# Fitting a minibinder to a DUF2249 domain-containing protein

Let's begin with the surface our binder covers. It is a largely hydrophobic face of a helix, together with a neighbouring strand and the loops at either end, on a DUF2249 domain-containing protein from the Terrabacteria group.

Here is the target: MLAAPTGLVLDIRGLTPAMRRPVVFAVVDKMLELDCMDSIVVICDHDPSGLGYQLDLRRESRGRFEFDCDQRLDGAWVALIRRKI

And here is our starting design, a 94-residue minibinder: SVPEEERELIPIIKFFVKVLREMFPNMKKAYGLEEATEKGLKAVDDLKEQIMKAAEDEVRNVLGDSEDAKGAIERLKKEGAKDFGEFKKEVRAA

In silico complex, binder last:
């Protein structure tokens, strides 16, 4: 069994698209600042690879995490954002 | 009727309060109660400011500087003050 995230689950499917990135970025920045959790799971309704790319462009987060994503059988996308040690 | 942007943005406030509520147990485990309370209250203020600004910007993007935009922003601020304030009380009570 892959290591399950012990941190936070963000289901952003109910959020207006304009607010999805601000919410995710804010939570990621706090994960890195507070050092209290290792991972964030994001649930969304389309391929989140662009989110991972943008996190790598941001000085606040680039180089500090790993990003993986996969699509569930029901069609939802799941991204895992893990803090690098 | 309720402006469409209010229908879309108020759930974001409640979603974010839910996020903060889920973070706090991890903070208590990592730092102990006293430091987690201090850092938790600061995190609430920081994230509230950041998310509320983004929501207000979206309201202005959709409605401009109209009277409808002013009303929508004021209602968002009220809901934010209520929801974030309730969570801050929860943090202090822990």
């Amino acid at each position: 069994m892959l290591a399950a995230p012990t941190g936070l689950v963000l289901d952003i499917r109910g959020l207006t698209p304009a607010m999805r990135r601000p919410v995710v970025f804010a939570v990621v920045d706090k994960m890195l600042e507070l050092d209290c959790m290792d991972s964030i799971v994001v649930i969304c309704d389309h391929d989140p690879s662009g989110l991972g790319y943008q996190l790598d462009l941001r000085r606040e987060s680039r180089g500090r995490f790993e990003f993986d994503c996969d699509q569930r059988l029901d069609g939802a996308w799941v991204a895992l954002i893990r803090r690098k040690i | 009727s309720v402006p469409e942007e209010e229908r879309e943005l108020i759930p974001i406030i409640k979603f974010f309060v839910k996020v903060l509520r889920e973070m706090f147990p991890n903070m208590k485990k990592a730092y102990g109660l006293e430091e987690a309370t201090e850092k938790g209250l600061k995190a609430v203020d920081d994230l509230k400011e950041q998310i509320m600004k983004a929501a207000e910007d979206e309201v202005r993007n959709v409605l401009g500087d109209s009277e409808d935009a002013k009303g929508a922003i004021e209602r968002l601020k009220k809901e934010g003050a209520k929801d974030f304030g309730e969570f801050k009380k929860e943090v202090r009570a822990a």

The binder lays its first two helices across this surface. In each round we make one mutation in the best design so far and compare the two. Every structure and every change in binding is a computational prediction, and none has been checked by experiment.

## Round 1: Met23Ile

We start on the binder's first helix, where Met23 rests against target Leu8 and Met37. Next to the starting design, the Met23Ile variant is predicted to bind about equally well.

Isoleucine reaches the same partners, so a branched hydrophobic side chain seems to serve as well as a flexible one. Methionine stays.

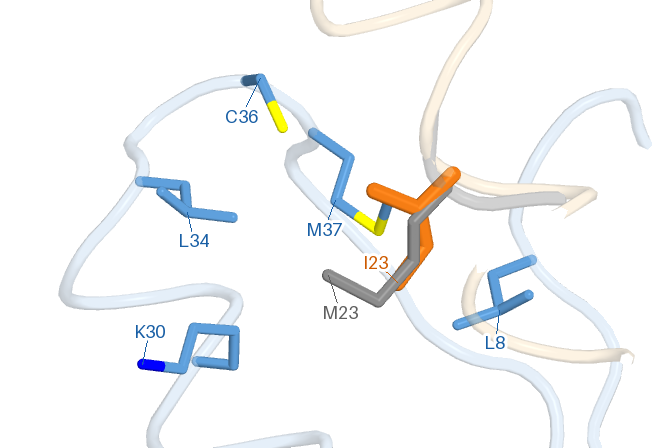
Met23Ile, with the old side chain in gray, the new one in orange, and target Leu8, Lys30, Leu34, Cys36 and Met37 in blue. Only one of the repeated predictions is pictured each time, with dashes for its possible hydrogen bonds; the description keeps to bonds found in a majority of the models.

## Round 2: Leu9Ile

Near the beginning of that helix, binder Leu9 leans on target Met19. For the Leu9Ile variant, the modelled interface binds much as before.

Isoleucine leaves target Met19 and only grazes Thr16, which suggests that leucine's contact is dispensable. With nothing gained, we keep Leu9.

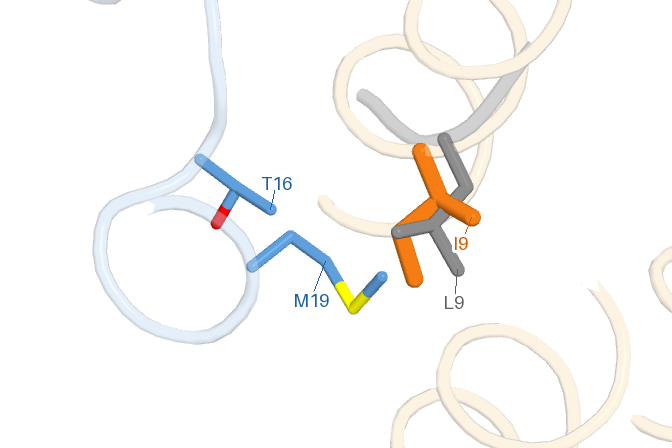
Leu9Ile beside target Thr16 and Met19.

## Round 3: Met23Trp

Back to binder Met23, against target Leu8 and Met37, this time with tryptophan. Predicted affinity holds at about the level of the best design so far.

The large ring keeps both partners and adds target Lys30, Met31 and Leu34. Notice that touching more of the target need not improve a design. Met23 remains.

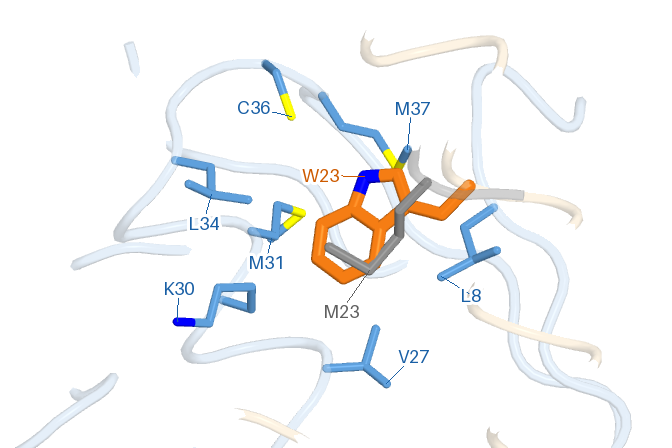
Met23Trp among target Leu8, Lys30, Met31, Leu34 and Met37.

## Round 4: Phe15Arg

Binder Phe15, on the first helix, nestles among target Leu10, Asp11, Leu15 and Val23. The complex with the Phe15Arg variant is predicted to bind less tightly than the best design so far.

The variant cannot be placed reliably, so we have no new contacts to inspect. A charged side chain probably suits this mostly nonpolar patch poorly, and we keep phenylalanine.

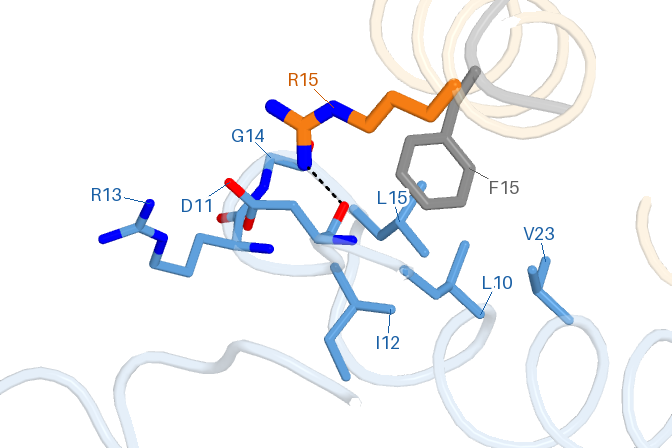
Phe15Arg with target Leu10, Asp11, Leu15 and Val23.

## Round 5: Phe15Tyr

Now the same ring, in the same patch, gains a hydroxyl. With Phe15Tyr, computed binding is essentially unchanged from the best design so far.

Tyrosine lies against target Leu10 and Leu15 and hydrogen-bonds to the backbone of Asp11, but loses Val23. Taken with arginine, this suggests that the ring matters more than the polar group. Phe15 stays.

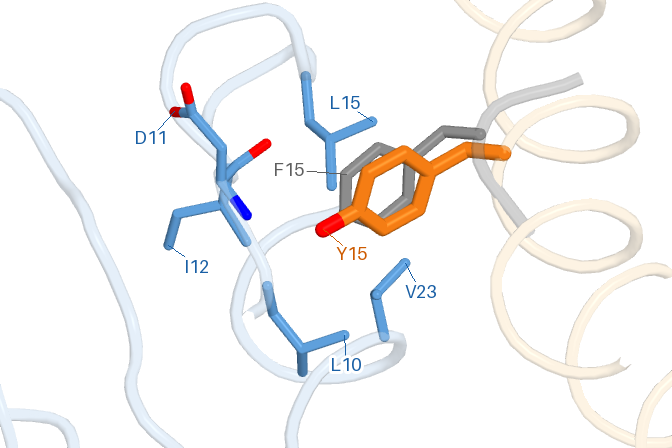
Phe15Tyr near target Leu10, Asp11, Leu15 and Val23.

## Round 6: Met27Ala

Farther along the first helix, binder Met27 meets target Leu34 and Cys36. As for Met27Ala, the binder ends up with weaker predicted binding.

Its position on the target is uncertain, so we can only infer that alanine is too short to fill the space methionine occupies. We retain Met27.

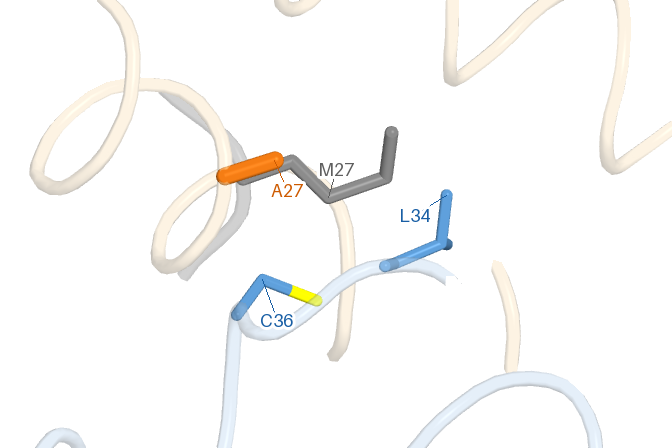
Met27Ala beside target Leu34 and Cys36.

## Round 7: Asn26Leu

Next door, binder Asn26 only brushes target Thr6, Cys36 and Met37. Next to the best design so far, the Asn26Leu variant is predicted to bind far better.

Leucine settles against target Thr6 and Leu8. A likely explanation is that a loosely engaged amide, which is costly to remove from water, gives way to a side chain that buries readily. We carry Leu26 forward.

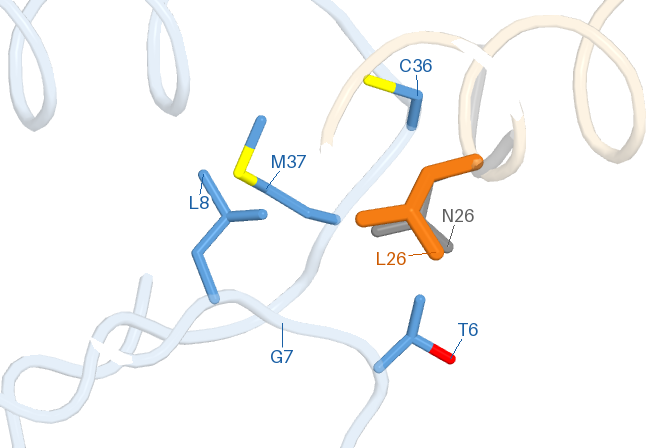
Asn26Leu among target Thr6, Gly7, Leu8, Cys36 and Met37.

## Round 8: Leu26Phe

We now exchange that leucine, against target Thr6 and Leu8, for phenylalanine. For the Leu26Phe variant, the interface is computed to bind worse.

The ring contacts target Gly7, Cys36 and Met37 instead. Binder Met23 gains contact with target Leu8, and binder Tyr31 a hydrogen bond to the backbone of target Leu34, but these do not compensate. Shape appears to matter here as well as hydrophobicity, and Leu26 stays.

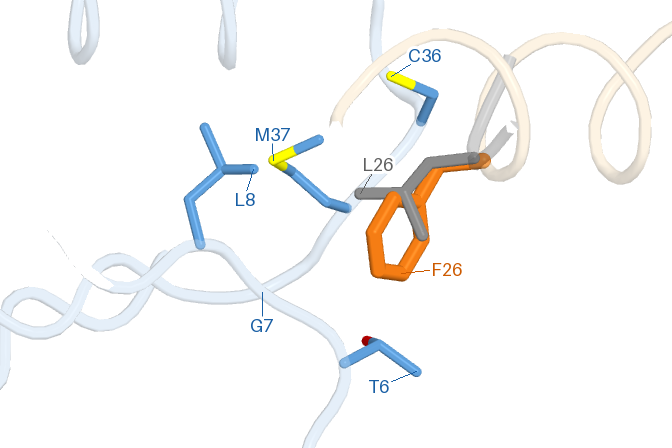
Leu26Phe with target Thr6, Gly7, Leu8, Cys36 and Met37.

## Round 9: Ile12Val

Earlier in the first helix, binder Ile12 touches target Leu15 and Met19. With Ile12Val, predicted affinity improves over the best design so far.

Valine keeps only target Met19, while distant binder Tyr31 picks up target Asp35. The local contacts don't explain the gain, though a smaller residue may let the helix seat more comfortably. Val12 joins Leu26.

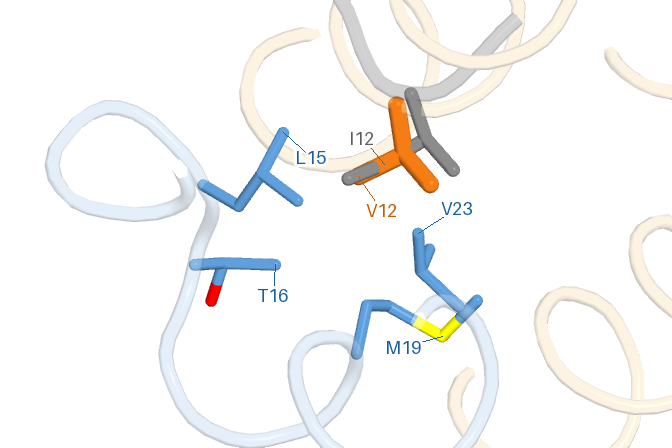
Ile12Val near target Leu15, Thr16, Met19 and Val23.

## Round 10: Phe16Val

One turn along, binder Phe16 covers Val23, Ala26 and Val27 on the target's helix. The Phe16Val complex is predicted to bind more tightly than the best design so far.

Valine touches only target Val23, and the surroundings adjust. Binder Val19 reaches target Val27 and binder Lys39 reaches target Leu34, although binder Leu26 and Leu47 lose target Gly7 and Ala26, respectively. Perhaps the bulky ring props part of the interface apart. We carry Val16 forward too.

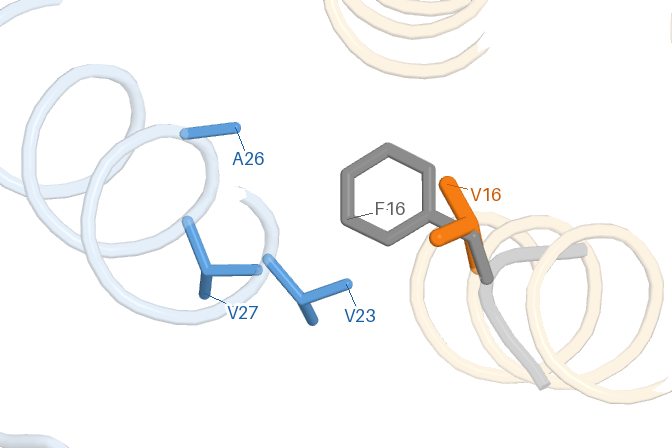
Phe16Val facing target Val23, Ala26 and Val27.

## Round 11: Ala43Ile

Let's cross to the second helix, where binder Ala43 sits against target Lys30. With Ala43Ile, modelled binding stays about level with the best design so far.

Isoleucine adds target Leu34, but binder Lys39 loses that residue, and binder Lys42 loses a salt bridge to target Glu33. These changes may cancel. Alanine remains.

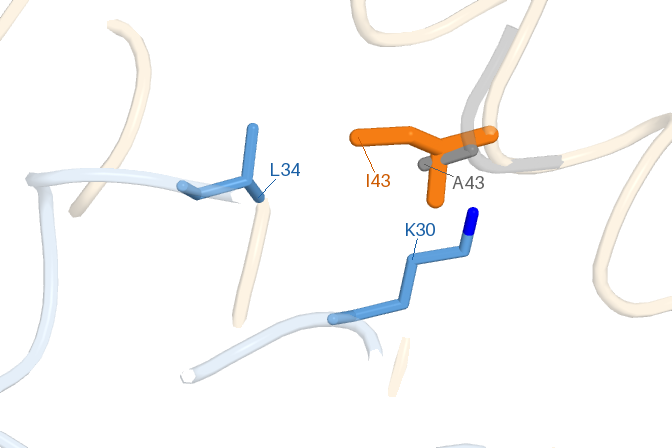
Ala43Ile beside target Lys30 and Leu34.

## Round 12: Glu22Leu

On the first helix, binder Glu22 skims Leu8 and Val9 of the target's strand. As for Glu22Leu, the binder is expected to bind about as well as before.

Leucine hardly reaches target Leu8 either, so it probably buries too little surface to help. We keep glutamate.

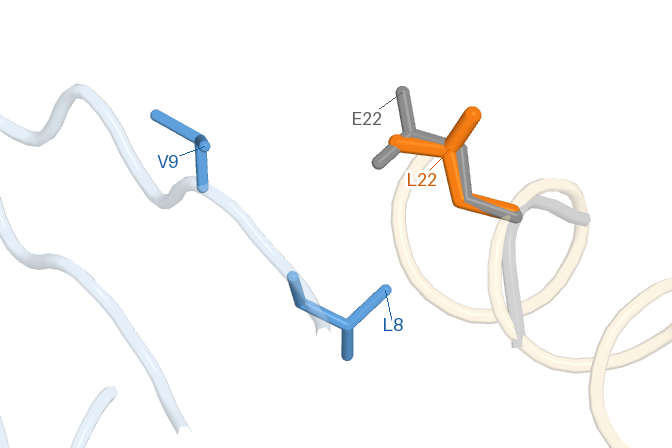
Glu22Leu near target Leu8 and Val9.

## Round 13: Tyr31Leu

At the end of the first helix, binder Tyr31 now rests on target Cys36. Next to the best design so far, the Tyr31Leu variant binds about equally well in the prediction.

Leucine makes only a glancing contact with target Asp35, suggesting that the ring contributes little at this edge. Tyr31 stays.

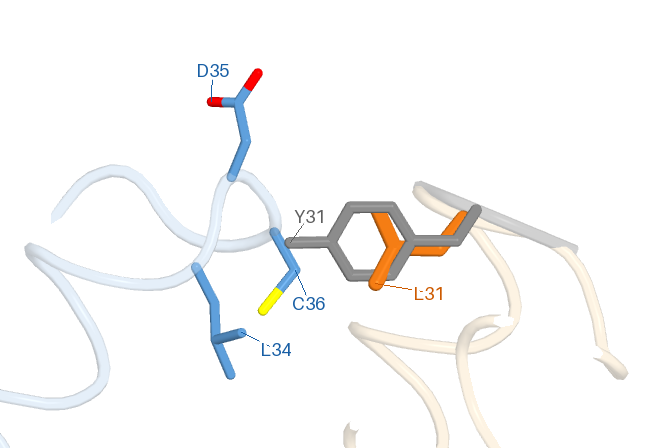
Tyr31Leu with target Leu34, Asp35 and Cys36.

## Round 14: Lys29Ile

Nearby, binder Lys29 has no lasting contact with the target. For the Lys29Ile variant, the interface shows no clear difference in predicted binding.

Isoleucine finds no steady partner either, and binder Tyr31 slips off target Cys36. A hydrophobic residue presumably offers little without a surface to cover, and we keep lysine.

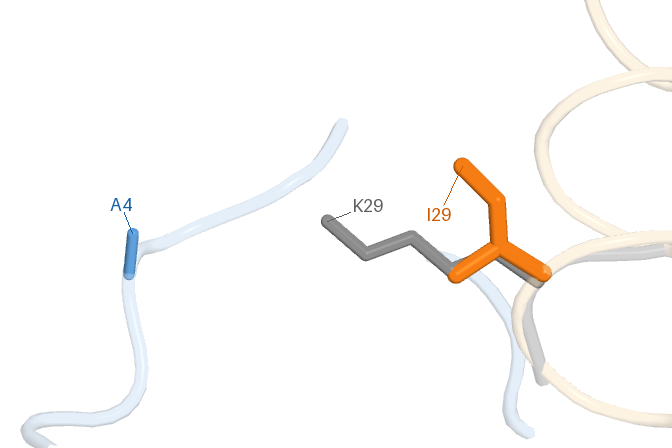
Lys29Ile shown with target Ala4.

## Round 15: Ala55Ile

On the second helix, binder Ala55 touches target Met19. With Ala55Ile, the computed affinity of the best design so far is roughly retained.

Isoleucine has the same partner. Binder Leu47 regains target Ala26, while binder Met27 and Lys39 lose target Leu34, so the added bulk seems merely to redistribute the packing. Ala55 remains.

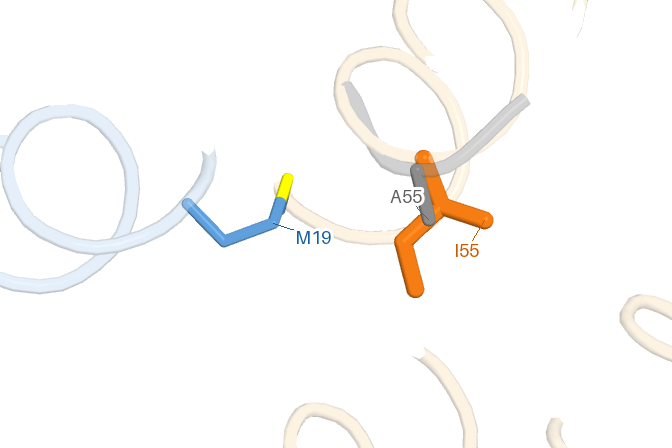
Ala55Ile beside target Met19.

## Round 16: Leu47Phe

Two turns back, binder Leu47 lies along target Lys30. The Leu47Phe complex is predicted to bind about as tightly as the best design so far.

The ring spreads over target Ala26, Val27 and Lys30, but binder Val19 and Asp46 lose their packing against target Val27 and Lys30, respectively. It may simply take over its neighbours' work. We keep leucine.

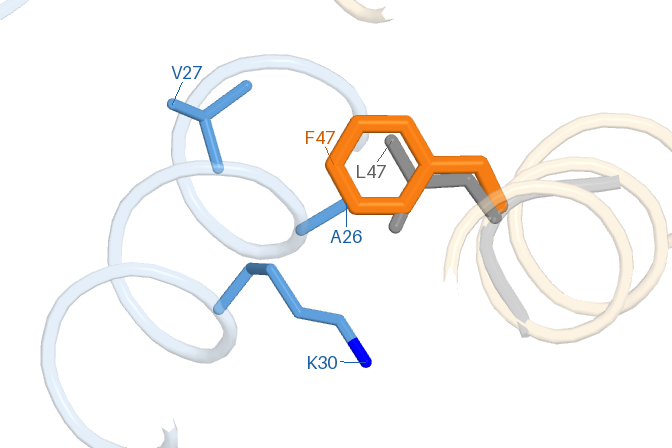
Leu47Phe facing target Ala26, Val27 and Lys30.

## Round 17: Gln50Ser

Also on the second helix, binder Gln50 lightly touches target Ala26. With Gln50Ser, predicted binding is little changed from the best design so far.

Serine makes the same faint contact, so side-chain length seems unimportant here. Gln50 stays.

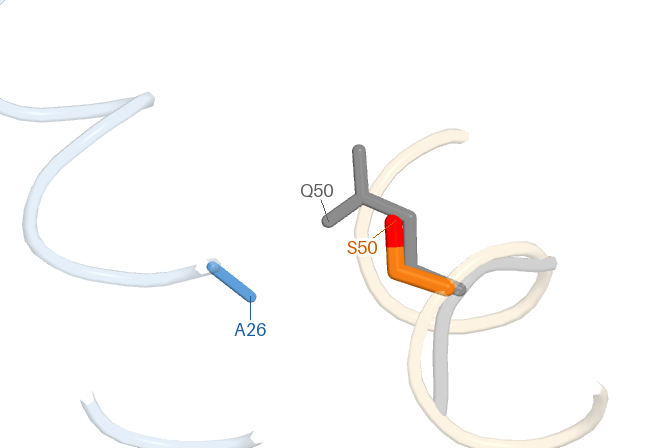
Gln50Ser near target Ala26.

## Round 18: Val12Tyr

We return to binder Val12, against target Met19. As for Val12Tyr, the binder ends up with far worse predicted binding.

Tyrosine contacts target Leu15, Thr16 and Met19, and even hydrogen-bonds to the backbone of Thr16. Yet binder Ala55 loses target Met19, and binder Lys39 loses target Leu34. Since valine also beats isoleucine, the likely lesson is that bulk here disturbs how the binder seats. We keep Val12.

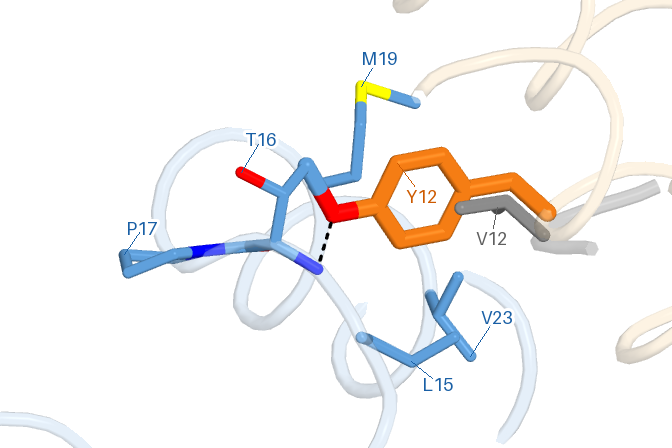
Val12Tyr among target Leu15, Thr16, Pro17, Met19 and Val23.

## Round 19: Leu9Asp

Binder Leu9, still against target Met19, now becomes a negatively charged aspartate. Next to the best design so far, the Leu9Asp variant is predicted to bind about equally well.

Aspartate meets target Thr16 and hydrogen-bonds to its backbone. Binder Ile10 gains a backbone hydrogen bond with target Gly14, while binder Glu8 loses its bond to target Thr16. Polar contacts with this loop apparently substitute for what is lost, and Leu9 remains.

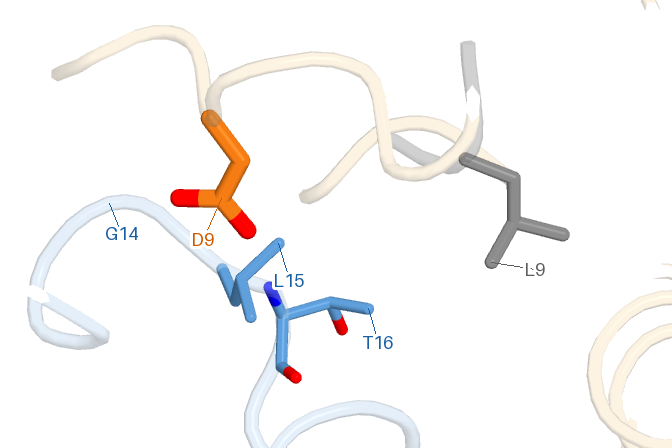
Leu9Asp near target Gly14, Leu15 and Thr16, with the old binder superimposed on the new pose.

## Ile12Val/Phe16Val/Asn26Leu

Our best design overall comes from round 10. It carries Ile12Val/Phe16Val/Asn26Leu and is predicted to bind far better than the start, with a confidently modelled interface.

Here is its sequence: SVPEEERELIPVIKFVVKVLREMFPLMKKAYGLEEATEKGLKAVDDLKEQIMKAAEDEVRNVLGDSEDAKGAIERLKKEGAKDFGEFKKEVRAA

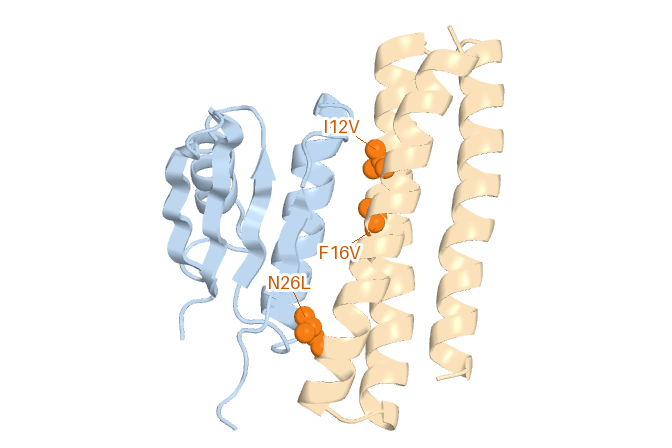
The whole complex, with the target in pale blue, the binder in pale orange and the Ile12Val/Phe16Val/Asn26Leu side chains as orange spheres.

## What this target wants from a binder

The predictions favor a first helix whose hydrophobic side chains are sized to the surface. They favor an aromatic ring at binder position 15, against target Leu10 and Leu15, and methionine over alanine at position 27, against target Leu34. At position 26, beside target Leu8, they prefer leucine to asparagine or phenylalanine. At binder positions 12 and 16, facing target Met19 and Val23, they favor compact valine.

Other binder positions look more forgiving. Position 23 accepts hydrophobic residues of quite different sizes, and position 9 accepts even aspartate. The second helix covers the target from Ala18 to Leu34, with salt bridges from binder Lys42 and Asp46 to target Glu33 and Lys30, although no round mutates that pair. Enlarging binder positions 43, 47 or 55 brings no predicted gain, and neither does making positions 22 or 29 hydrophobic.

The predictions argue against arginine at binder position 15, alanine at 27, and aromatic bulk at 16, 26 and especially 12. On this surface they favor a side chain that fits over one that simply touches more.